# Mutating a minibinder against allene oxide cyclase

The target is allene oxide cyclase from an Actinomycetes bacterium.

Target sequence: MRKTLLAVTAGLGLGLIGGSATLGSTELTKPGTIRLTTRGLAEQFVDRAGPGRGAGDMIVIRELLYNKAITRKAIGHAELVCTYTGEFSRQCNGTFSLPRGKIVVAGALVYRQFYVLAVVGGTGLYDNVRGSLTVTLLERSPRRDLVFFRLIV

Starting binder: SQEELYALFQALIKELRTLLKQAEEVEADDEGMSKKEKKKLQKKINKKIDKVIEQIQEVQAAM

Modelled complex:
């Protein structure tokens, strides 16, 4: 299995349904990957449920996106809004805004070293995209994450 | 074991943080290196970053 293969419009794998598979279908059968790092801009906790973190509390997260290492200019930004469902769990929605379009993610997460959200759609280059997002905490202060998209169209 | 995977995962994260800091320091250097030297060093660091990220993903898949 070629886990590191990017989505390739001309990628030949064994897509052997003949030489005429040019009609936009190759990306539907192979995952594309995007690797980013982030730098936290803001985290706003909205306390609605009394002391500590509990159901009904919210957190708003804003981040800058980089192609691996932080450079002088970010290539995009992300915004996530999460509502807590318990002390250690929350339901999140988010959008990653990149030069060629947006990727929309959603799902529940439990506090751990890394978490996975569903890719539920997108715009522009990422129209009708599906797949997964894995977020790995690299550093808490300043907030930095490793972001890995595995995309299917 | 899960204990061994967790220890490896934490070590890889620490290594990645170090490499990212090095890449940022090289990018920010406006006086110490020529443009050619900077590009060469960035390419070397980025190869190491890619290798470490692949290792992290492999460990995550096994956890």
């Amino acid at each position: 299995m070629r886990k590191t293969l990017l989505a390739v419009t001309a990628g030949l794998g064994l897509g052997l349904i003949g030489g005429s598979a040019t009609l936009g279908s190759t990306e539907l059968t192979k995952p594309g990957t995007i690797r980013l790092t982030t730098r936290g801009l803001a985290e706003q906790f909205v306390d609605r449920a009394g002391p500590g973190r509990g159901a009904g509390d919210m957190i708003v997260i804003r981040e800058l996106l980089y192609n691996k290492a932080i450079t002088r200019k970010a290539i995009g930004h992300a915004e996530l809004v999460c509502t807590y469902t318990g002390e250690f769990s929350r339901q999140c929605n988010g959008t990653f805004s990149l030069p060629r379009g947006k990727i929309v993610v959603a799902g529940a997460l439990v506090y751990r070293q890394f978490y996975v959200l569903a890719v539920v759609g997108g715009t522009g280059l990422y129209d009708n995209v599906r797949g997964s997002l894995t977020v790995t905490l690299l550093e808490r202060s300043p907030r930095r994450d490793l972001v890995f998209f595995r995309l299917i169209v | 074991s899960q204990e061994e995977l967790y220890a490896l995962f934490q070590a890889l994260i620490k290594e990645l943080r170090t490499l990212l800091k090095q890449a940022e320091e090289v990018e920010a250097d406006d006086e110490g290196m020529s443009k050619k030297e900077k590009k060469k060093l960035q390419k070397k660091i980025n190869k190491k970053i890619d290798k470490v990220i692949e290792q992290i993903q492999e460990v995550q898949a096994a956890m």

All structures and binding outcomes here are computed predictions, not measurements.

## 1. Positions 13, 16 and 30

Arginine in place of binder Ile13, valine in place of Leu16 and glutamate in place of Asp30, against the starting design: predicted far worse. Arg13 leaves target Leu138 for Thr136 and Leu137, hydrogen-bonding to the latter's backbone. The smaller Val16 still meets target Leu138, and position 30 makes no lasting contact. Thinner hydrophobic cover on that leucine may outweigh the new bond. The starting design stays.

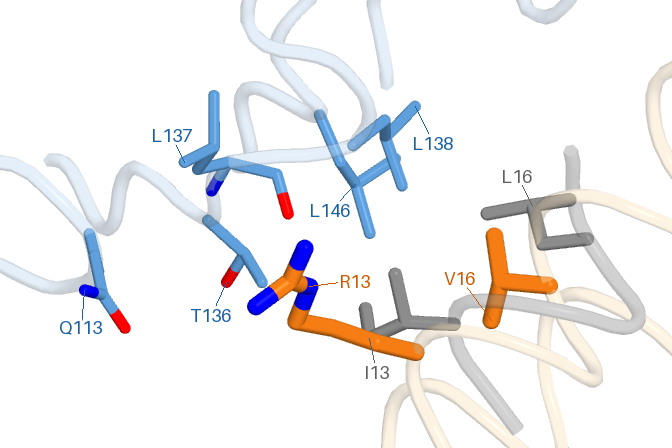
Arginine in place of Ile13 and valine in place of Leu16 near target Leu137 and Leu138, with old side chains gray, new ones orange and target residues blue. These views use one predicted model apiece and draw its polar contacts as dashes; the discussion ignores those that don't recur across predictions.

## 2. Positions 10, 20 and 54

The short version for leucine in place of Gln10, alanine in place of Leu20 and aspartate in place of Glu54: predicted binding is far worse. No reliable complex emerges. Binder Gln10 and Glu54 only graze the target, whereas Leu20 rests against target Thr37, Ala69 and Arg144, so its lost bulk is the likeliest cause.

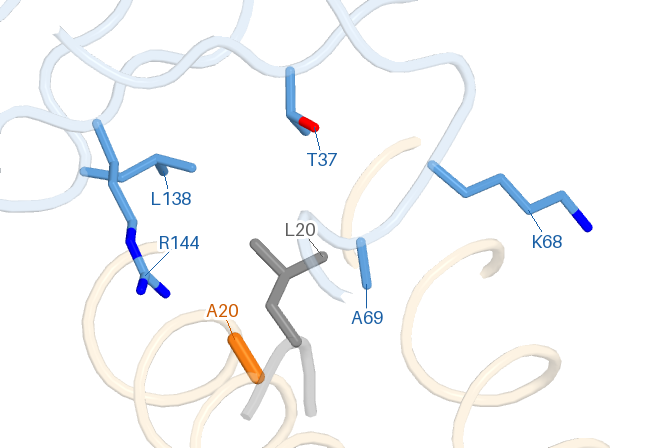
Alanine in place of Leu20, near target Thr37, Ala69 and Arg144.

## 3. Positions 20, 24 and 60

If the binder takes serine in place of Leu20, glutamine in place of Glu24 and alanine in place of Gln60, binding is expected to weaken greatly. The variant cannot be placed with confidence. It gives up leucine's hydrophobic bulk, the charge that pairs with target Arg144, and the amide that hydrogen-bonds to target Thr136. Any of these could matter.

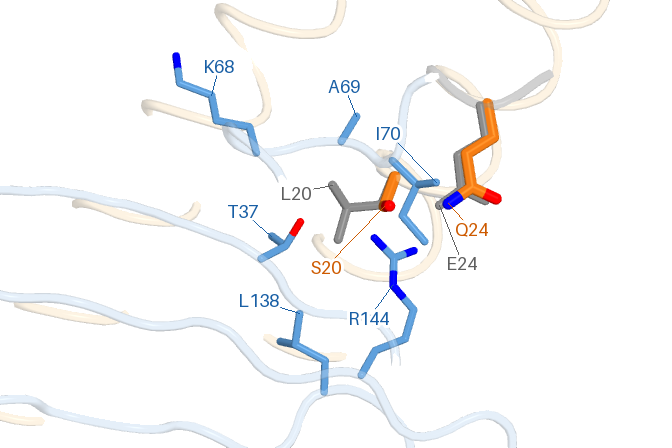
Glutamine in place of Glu24 and serine in place of Leu20, overlaid on the earlier pose near target Ala69 and Arg144.

## 4. Positions 17 and 24

Lysine in place of Arg17 with leucine in place of Glu24 is predicted to be far worse than the best design so far. Its placement is uncertain. Leucine cannot form Glu24's salt bridge with target Arg144, and lysine may not reproduce Arg17's hydrogen bond to the backbone of target Leu138.

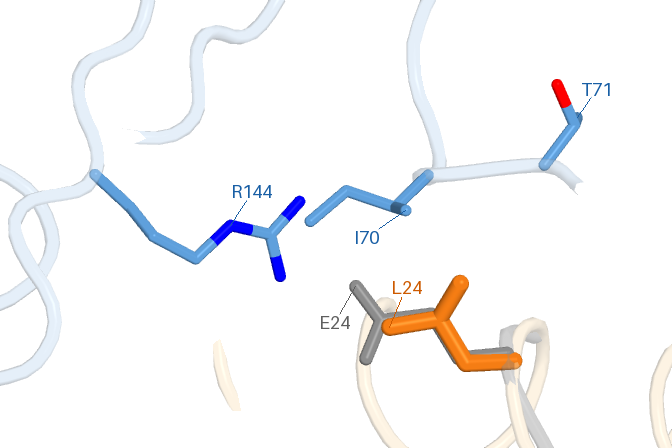
Leucine in place of Glu24, overlaid on the earlier pose near target Thr71 and Arg144.

## 5. Positions 16, 26 and 49

In short, for phenylalanine in place of Leu16, threonine in place of Val26 and methionine in place of Ile49: better predicted binding. Where Leu16 meets only target Leu138, the aromatic ring also reaches Thr37 and Leu146. Met49 gains contact with target Lys68, while position 26 stays off the interface.

Elsewhere, binder Asn46 gains a hydrogen bond to target Lys68, and binder Arg17 loses its bond to the target backbone. Fuller packing plausibly explains the gain, though no mutation is tested alone. All three carry forward.

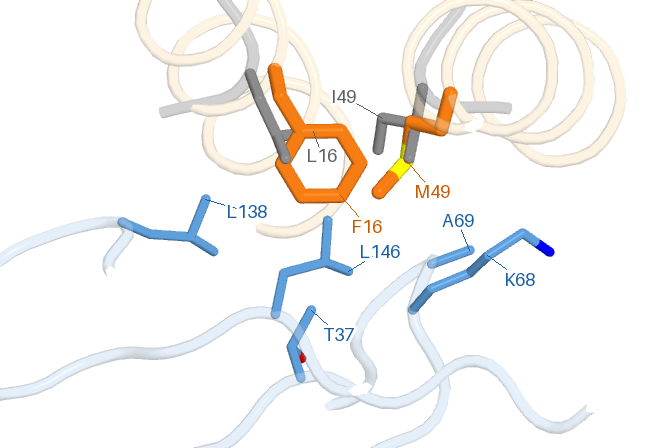
Phenylalanine in place of Leu16 and methionine in place of Ile49, near target Thr37, Lys68, Leu138 and Leu146.

## 6. Positions 6 and 32

If glutamate goes in place of Tyr6 and serine in place of Gly32, binding is predicted to improve. Tyr6's packing and hydrogen bond with target Gln113 disappear, and neither new residue makes a lasting contact. Binder Glu54 gains a salt bridge with target Arg35, but the local contacts do not explain the improvement. Both mutations carry forward.

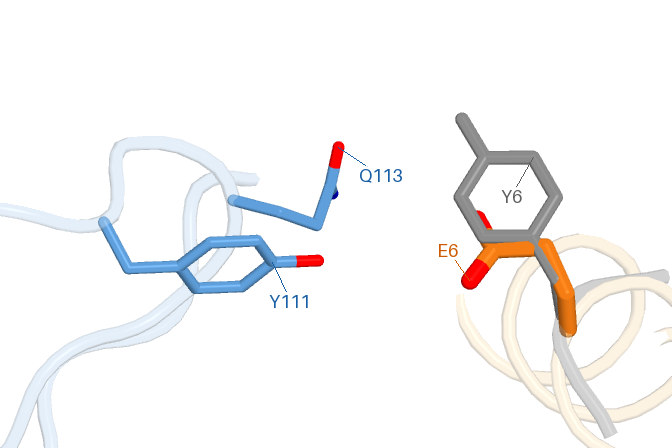
Glutamate in place of Tyr6, near target Tyr111 and Gln113.

## 7. Positions 6, 42 and 57

Tyrosine in place of Glu6, methionine in place of Gln42 and glutamate in place of Gln57, against the best design so far: predicted worse. Tyr6 does not recover its contact, and position 42 gives up target Ile70. Glu57 pairs with target Arg35 as binder Glu54 lets go, so the new bridge may merely replace the old. Binder Asn46 also loses its hydrogen bond.

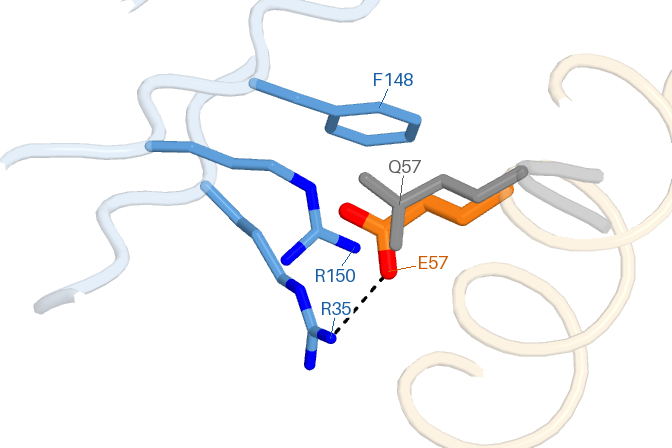
Glutamate in place of Gln57, near target Arg35 and Phe148.

## 8. Positions 20, 27 and 50

The short version for glutamine in place of Leu20, lysine in place of Glu27 and tyrosine in place of Asp50: far worse predicted binding, with no dependable complex. In the best design so far, Glu27 hydrogen-bonds to the target loop at Thr71 and Arg72, and Asp50 pairs with target Arg35 and Lys68. Removing both acids probably suits this positively charged surface poorly.

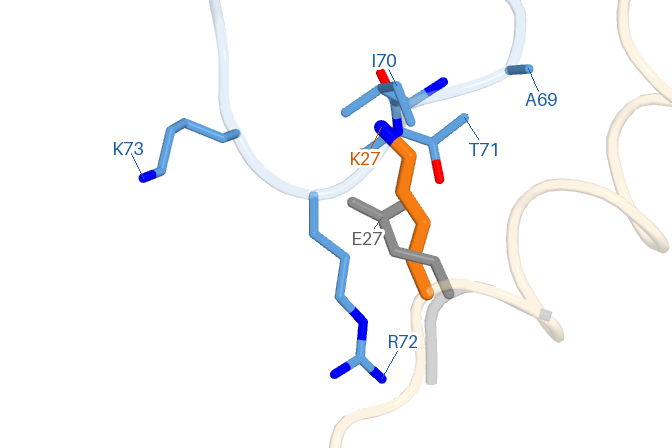
Lysine in place of Glu27, overlaid on the earlier pose near target Thr71 and Arg72.

## 9. Positions 10 and 46

If the binder carries arginine in place of Gln10 and tryptophan in place of Asn46, binding is expected to weaken. Position 10 still only brushes target Gln113. Trp46 keeps target Ala69 but loses the hydrogen bond to Lys68. Binder Met49 also leaves that lysine, and Glu54 loses its salt bridge, suggesting that the large ring unsettles the second helix.

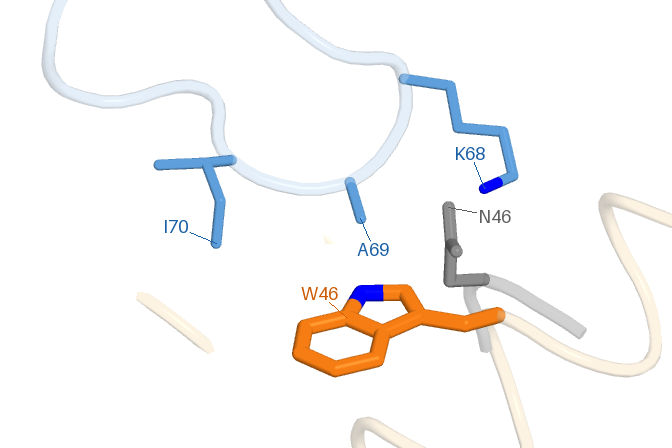
Tryptophan in place of Asn46, near target Lys68 and Ala69.

## 10. Positions 13 and 16

Valine in place of Ile13 with tyrosine in place of Phe16 is computed to be worse than the best design so far. Both still touch target Leu138, but the ring loses target Thr37, and binder Glu24 loses a salt bridge with target Arg39. The added hydroxyl may fit this largely hydrophobic patch poorly.

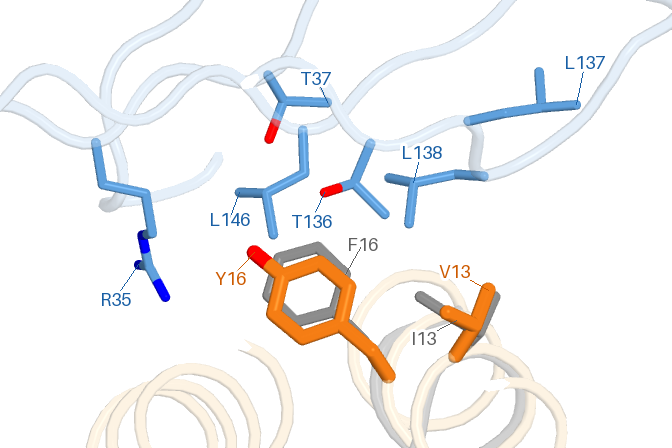
Tyrosine in place of Phe16 and valine in place of Ile13, near target Thr37, Leu138 and Leu146.

## 11. Positions 6, 20 and 50

In brief, for leucine in place of Glu6, phenylalanine in place of Leu20 and leucine in place of Asp50: far worse predicted binding. The binder sits differently. Position 20 moves from target Arg144 to Arg35 and Leu146, position 50 trades its salt bridges for packing against target Phe148 and Arg150, and position 6 stays clear. Added bulk and lost charge may together disfavor the earlier arrangement.

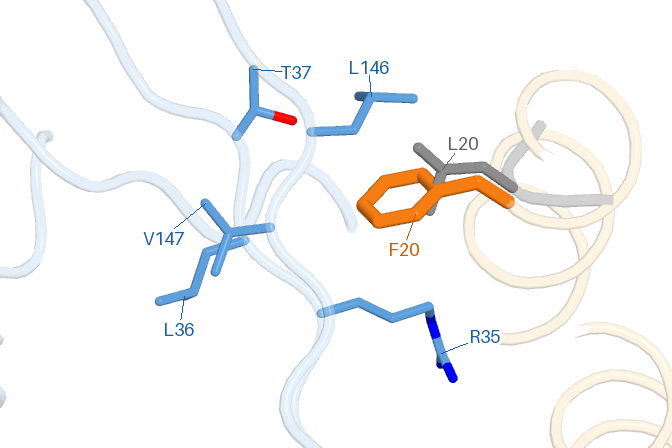
Phenylalanine in place of Leu20 near target Arg35 and Leu146, with the old binder overlaid on the new pose.

## 12. Positions 28 and 57

If glycine goes in place of Ala28 and isoleucine in place of Gln57, predicted binding stays about the same. Position 28 skims target Arg72 either way. Ile57 keeps target Phe148 and adds Thr134, so this site appears to tolerate a hydrophobic side chain. Neither mutation is kept.

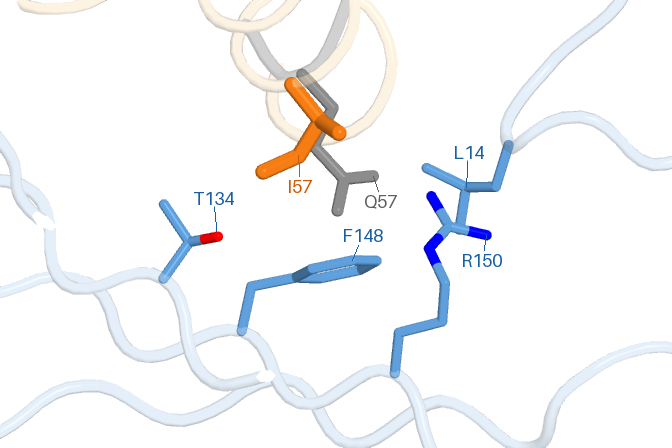
Isoleucine in place of Gln57 near target Thr134 and Phe148, with the old binder overlaid on the new pose.

## 13. Positions 9, 28 and 50

Isoleucine in place of Phe9, serine in place of Ala28 and glutamate in place of Asp50, against the best design so far: predicted far worse. Phe9 lies against target Gln113, Phe114 and Thr136, whereas isoleucine hardly reaches the first two. Ser28 has no lasting contact. Glu50 keeps the charge yet loses the bridges to target Arg35 and Lys68, suggesting that length matters too.

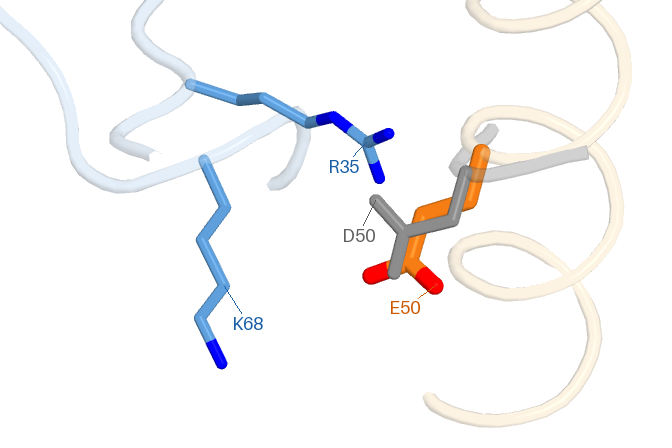
Glutamate in place of Asp50, near target Arg35 and Lys68.

## 14. Positions 16 and 46

The short version for tyrosine in place of Phe16 and glutamine in place of Asn46: far weaker modelled binding. Tyr16 retains only target Leu138, and the longer amide at 46 loses the hydrogen bond to target Lys68. Binder Glu27 also stops hydrogen-bonding to target Thr71. Even conservative mutations seem able to disturb a close fit.

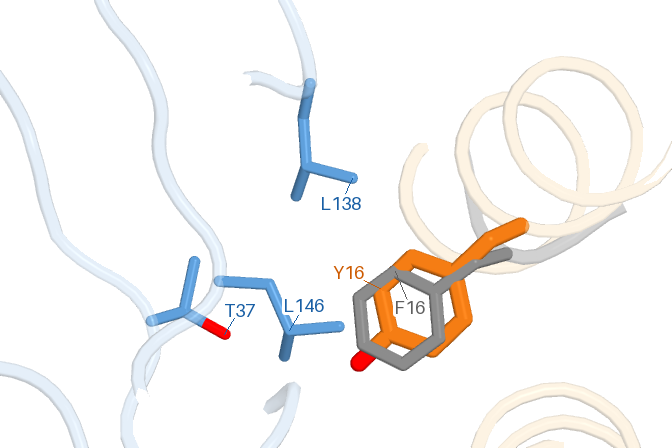
Tyrosine in place of Phe16, near target Thr37, Leu138 and Leu146.

## 15. Positions 24, 27 and 28

If the binder takes glutamine in place of Glu24, tyrosine in place of Glu27 and leucine in place of Ala28, binding is predicted to weaken sharply. No trustworthy pose results. The likely cost is the loss of the carboxylates that hold target Arg39 and Arg144 (from Glu24) and the target loop at Thr71 and Arg72 (from Glu27).

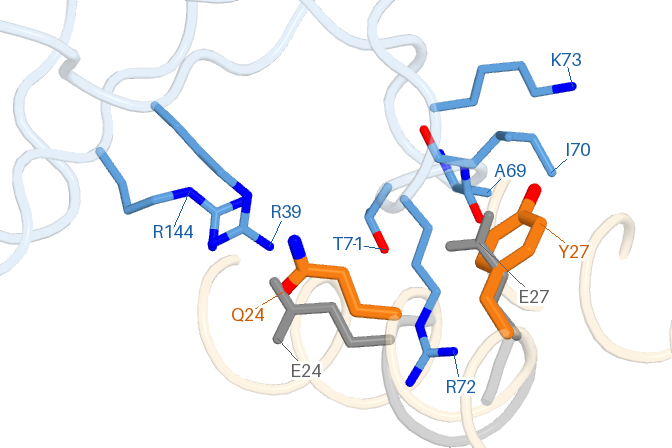
Tyrosine in place of Glu27 and glutamine in place of Glu24, overlaid on the earlier pose near target Arg39, Thr71 and Arg144.

## 16. Positions 6 and 53

Aspartate in place of Glu6 with methionine in place of Ile53 is predicted to be worse than the best design so far. Asp6 just grazes target Gln113. Met53 keeps target Arg35, Lys68 and Leu146 and adds Phe148, while the first helix's contacts with the target loop shuffle. The contacts offer no clear explanation.

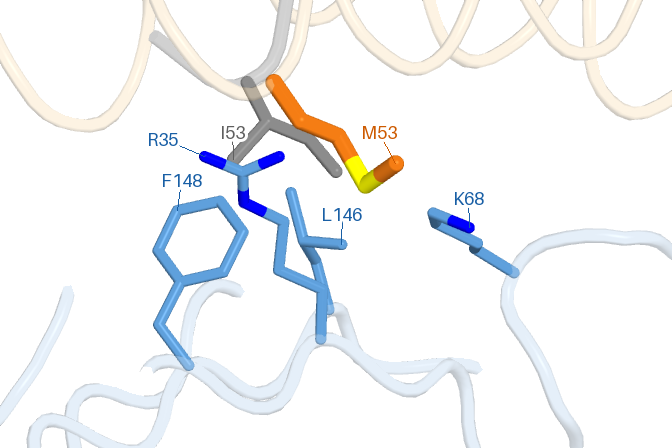
Methionine in place of Ile53, near target Arg35, Lys68, Leu146 and Phe148.

## 17. Positions 16 and 23

In short, for tyrosine in place of Phe16 and valine in place of Ala23: far worse predicted binding. Val23 keeps target Ala69, but Tyr16 again loses target Thr37. Binder Glu24 parts from target Arg39, and Glu27 loses its hydrogen bonding to target Thr71. Every Tyr16 variant fares worse, which casts suspicion on the hydroxyl, although it is never tested alone.

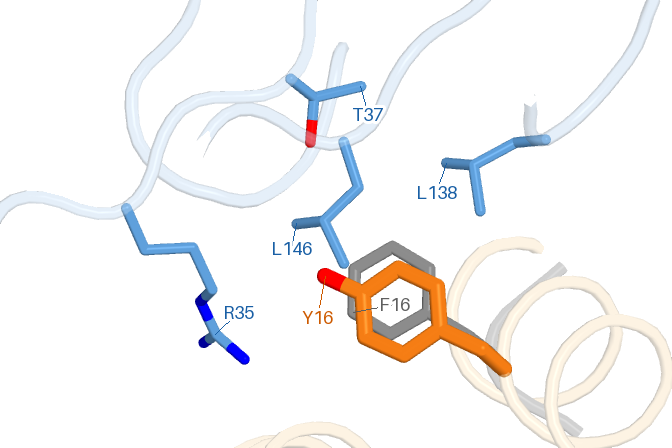
Tyrosine in place of Phe16, near target Arg35, Thr37, Leu138 and Leu146.

## 18. Positions 24 and 27

If isoleucine goes in place of Glu24 and aspartate in place of Glu27, binding is expected to weaken. The binder shifts to another pose, with Ile24 against target Thr37, Lys68 and Leu146, and Asp27 paired with target Arg35. The glutamates' former contacts are gone, suggesting that they help set the binder's position.

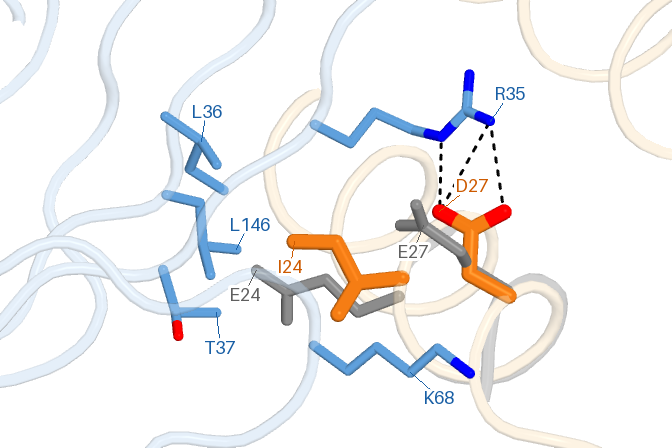
Isoleucine in place of Glu24 and aspartate in place of Glu27 near target Arg35, Thr37 and Lys68, with the old binder overlaid on the new pose.

## 19. Positions 23, 24 and 53

Glycine in place of Ala23, arginine in place of Glu24 and valine in place of Ile53, against the best design so far: predicted far worse. Arg24 pairs with target Glu139 instead of Arg39 and Arg144. Gly23 loses target Ala69, and Val53 swaps target Lys68 for Phe148. Binder Ile13, Phe16 and Leu20 all lose packing, perhaps because the reversed charge and flexible glycine disturb the first helix.

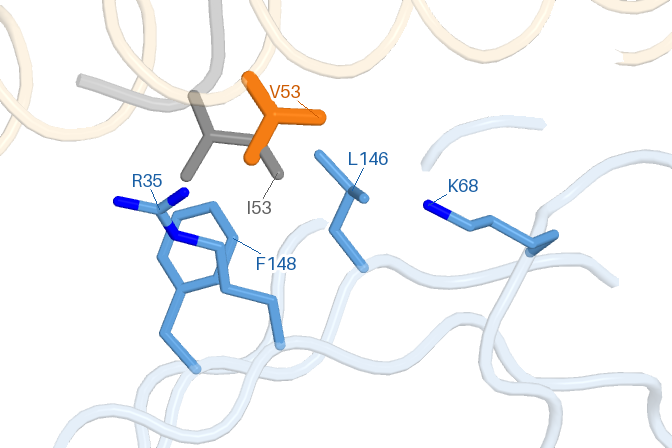
Valine in place of Ile53, near target Arg35, Lys68, Leu146 and Phe148.

## What this target wants from a binder

The best design overall is variant 6, predicted to bind far better than the start. It carries the new residues Glu6, Phe16, Thr26, Ser32 and Met49.

Final binder: SQEELEALFQALIKEFRTLLKQAEETEADDESMSKKEKKKLQKKINKKMDKVIEQIQEVQAAM

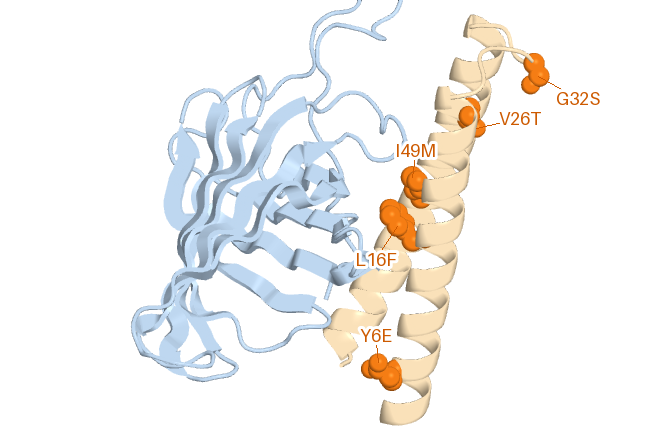
The final complex, with the target pale blue, the binder pale orange and side chains that differ from the start as orange spheres.

The predictions favor hydrophobic side chains over the target's strands and neighboring loops. Binder Phe9 lies on target Phe114 and Thr136, binder Ile13 and Phe16 on target Leu138, and binder Phe16 and Ile53 on target Leu146. Binder Leu20 and Met49 rest against target Arg144 and Lys68, respectively.

They also favor acids facing the target's basic residues: binder Glu24 for target Arg39 and Arg144, binder Asp50 for target Arg35 and Lys68, and binder Glu54 for the same Arg35. Hydrogen bonds from binder Glu27, Asn46 and Gln60 reach the target's Thr71 loop, Lys68 and Thr136, respectively. Binder position 57 appears more tolerant.

Because mutations always come in groups, single-position lessons remain inferences. With that caution, the predictions favor keeping Leu20 and the acids at 24, 27 and 50 at their present lengths, and avoiding tyrosine at 16, a smaller side chain at 9 or a larger one at 46.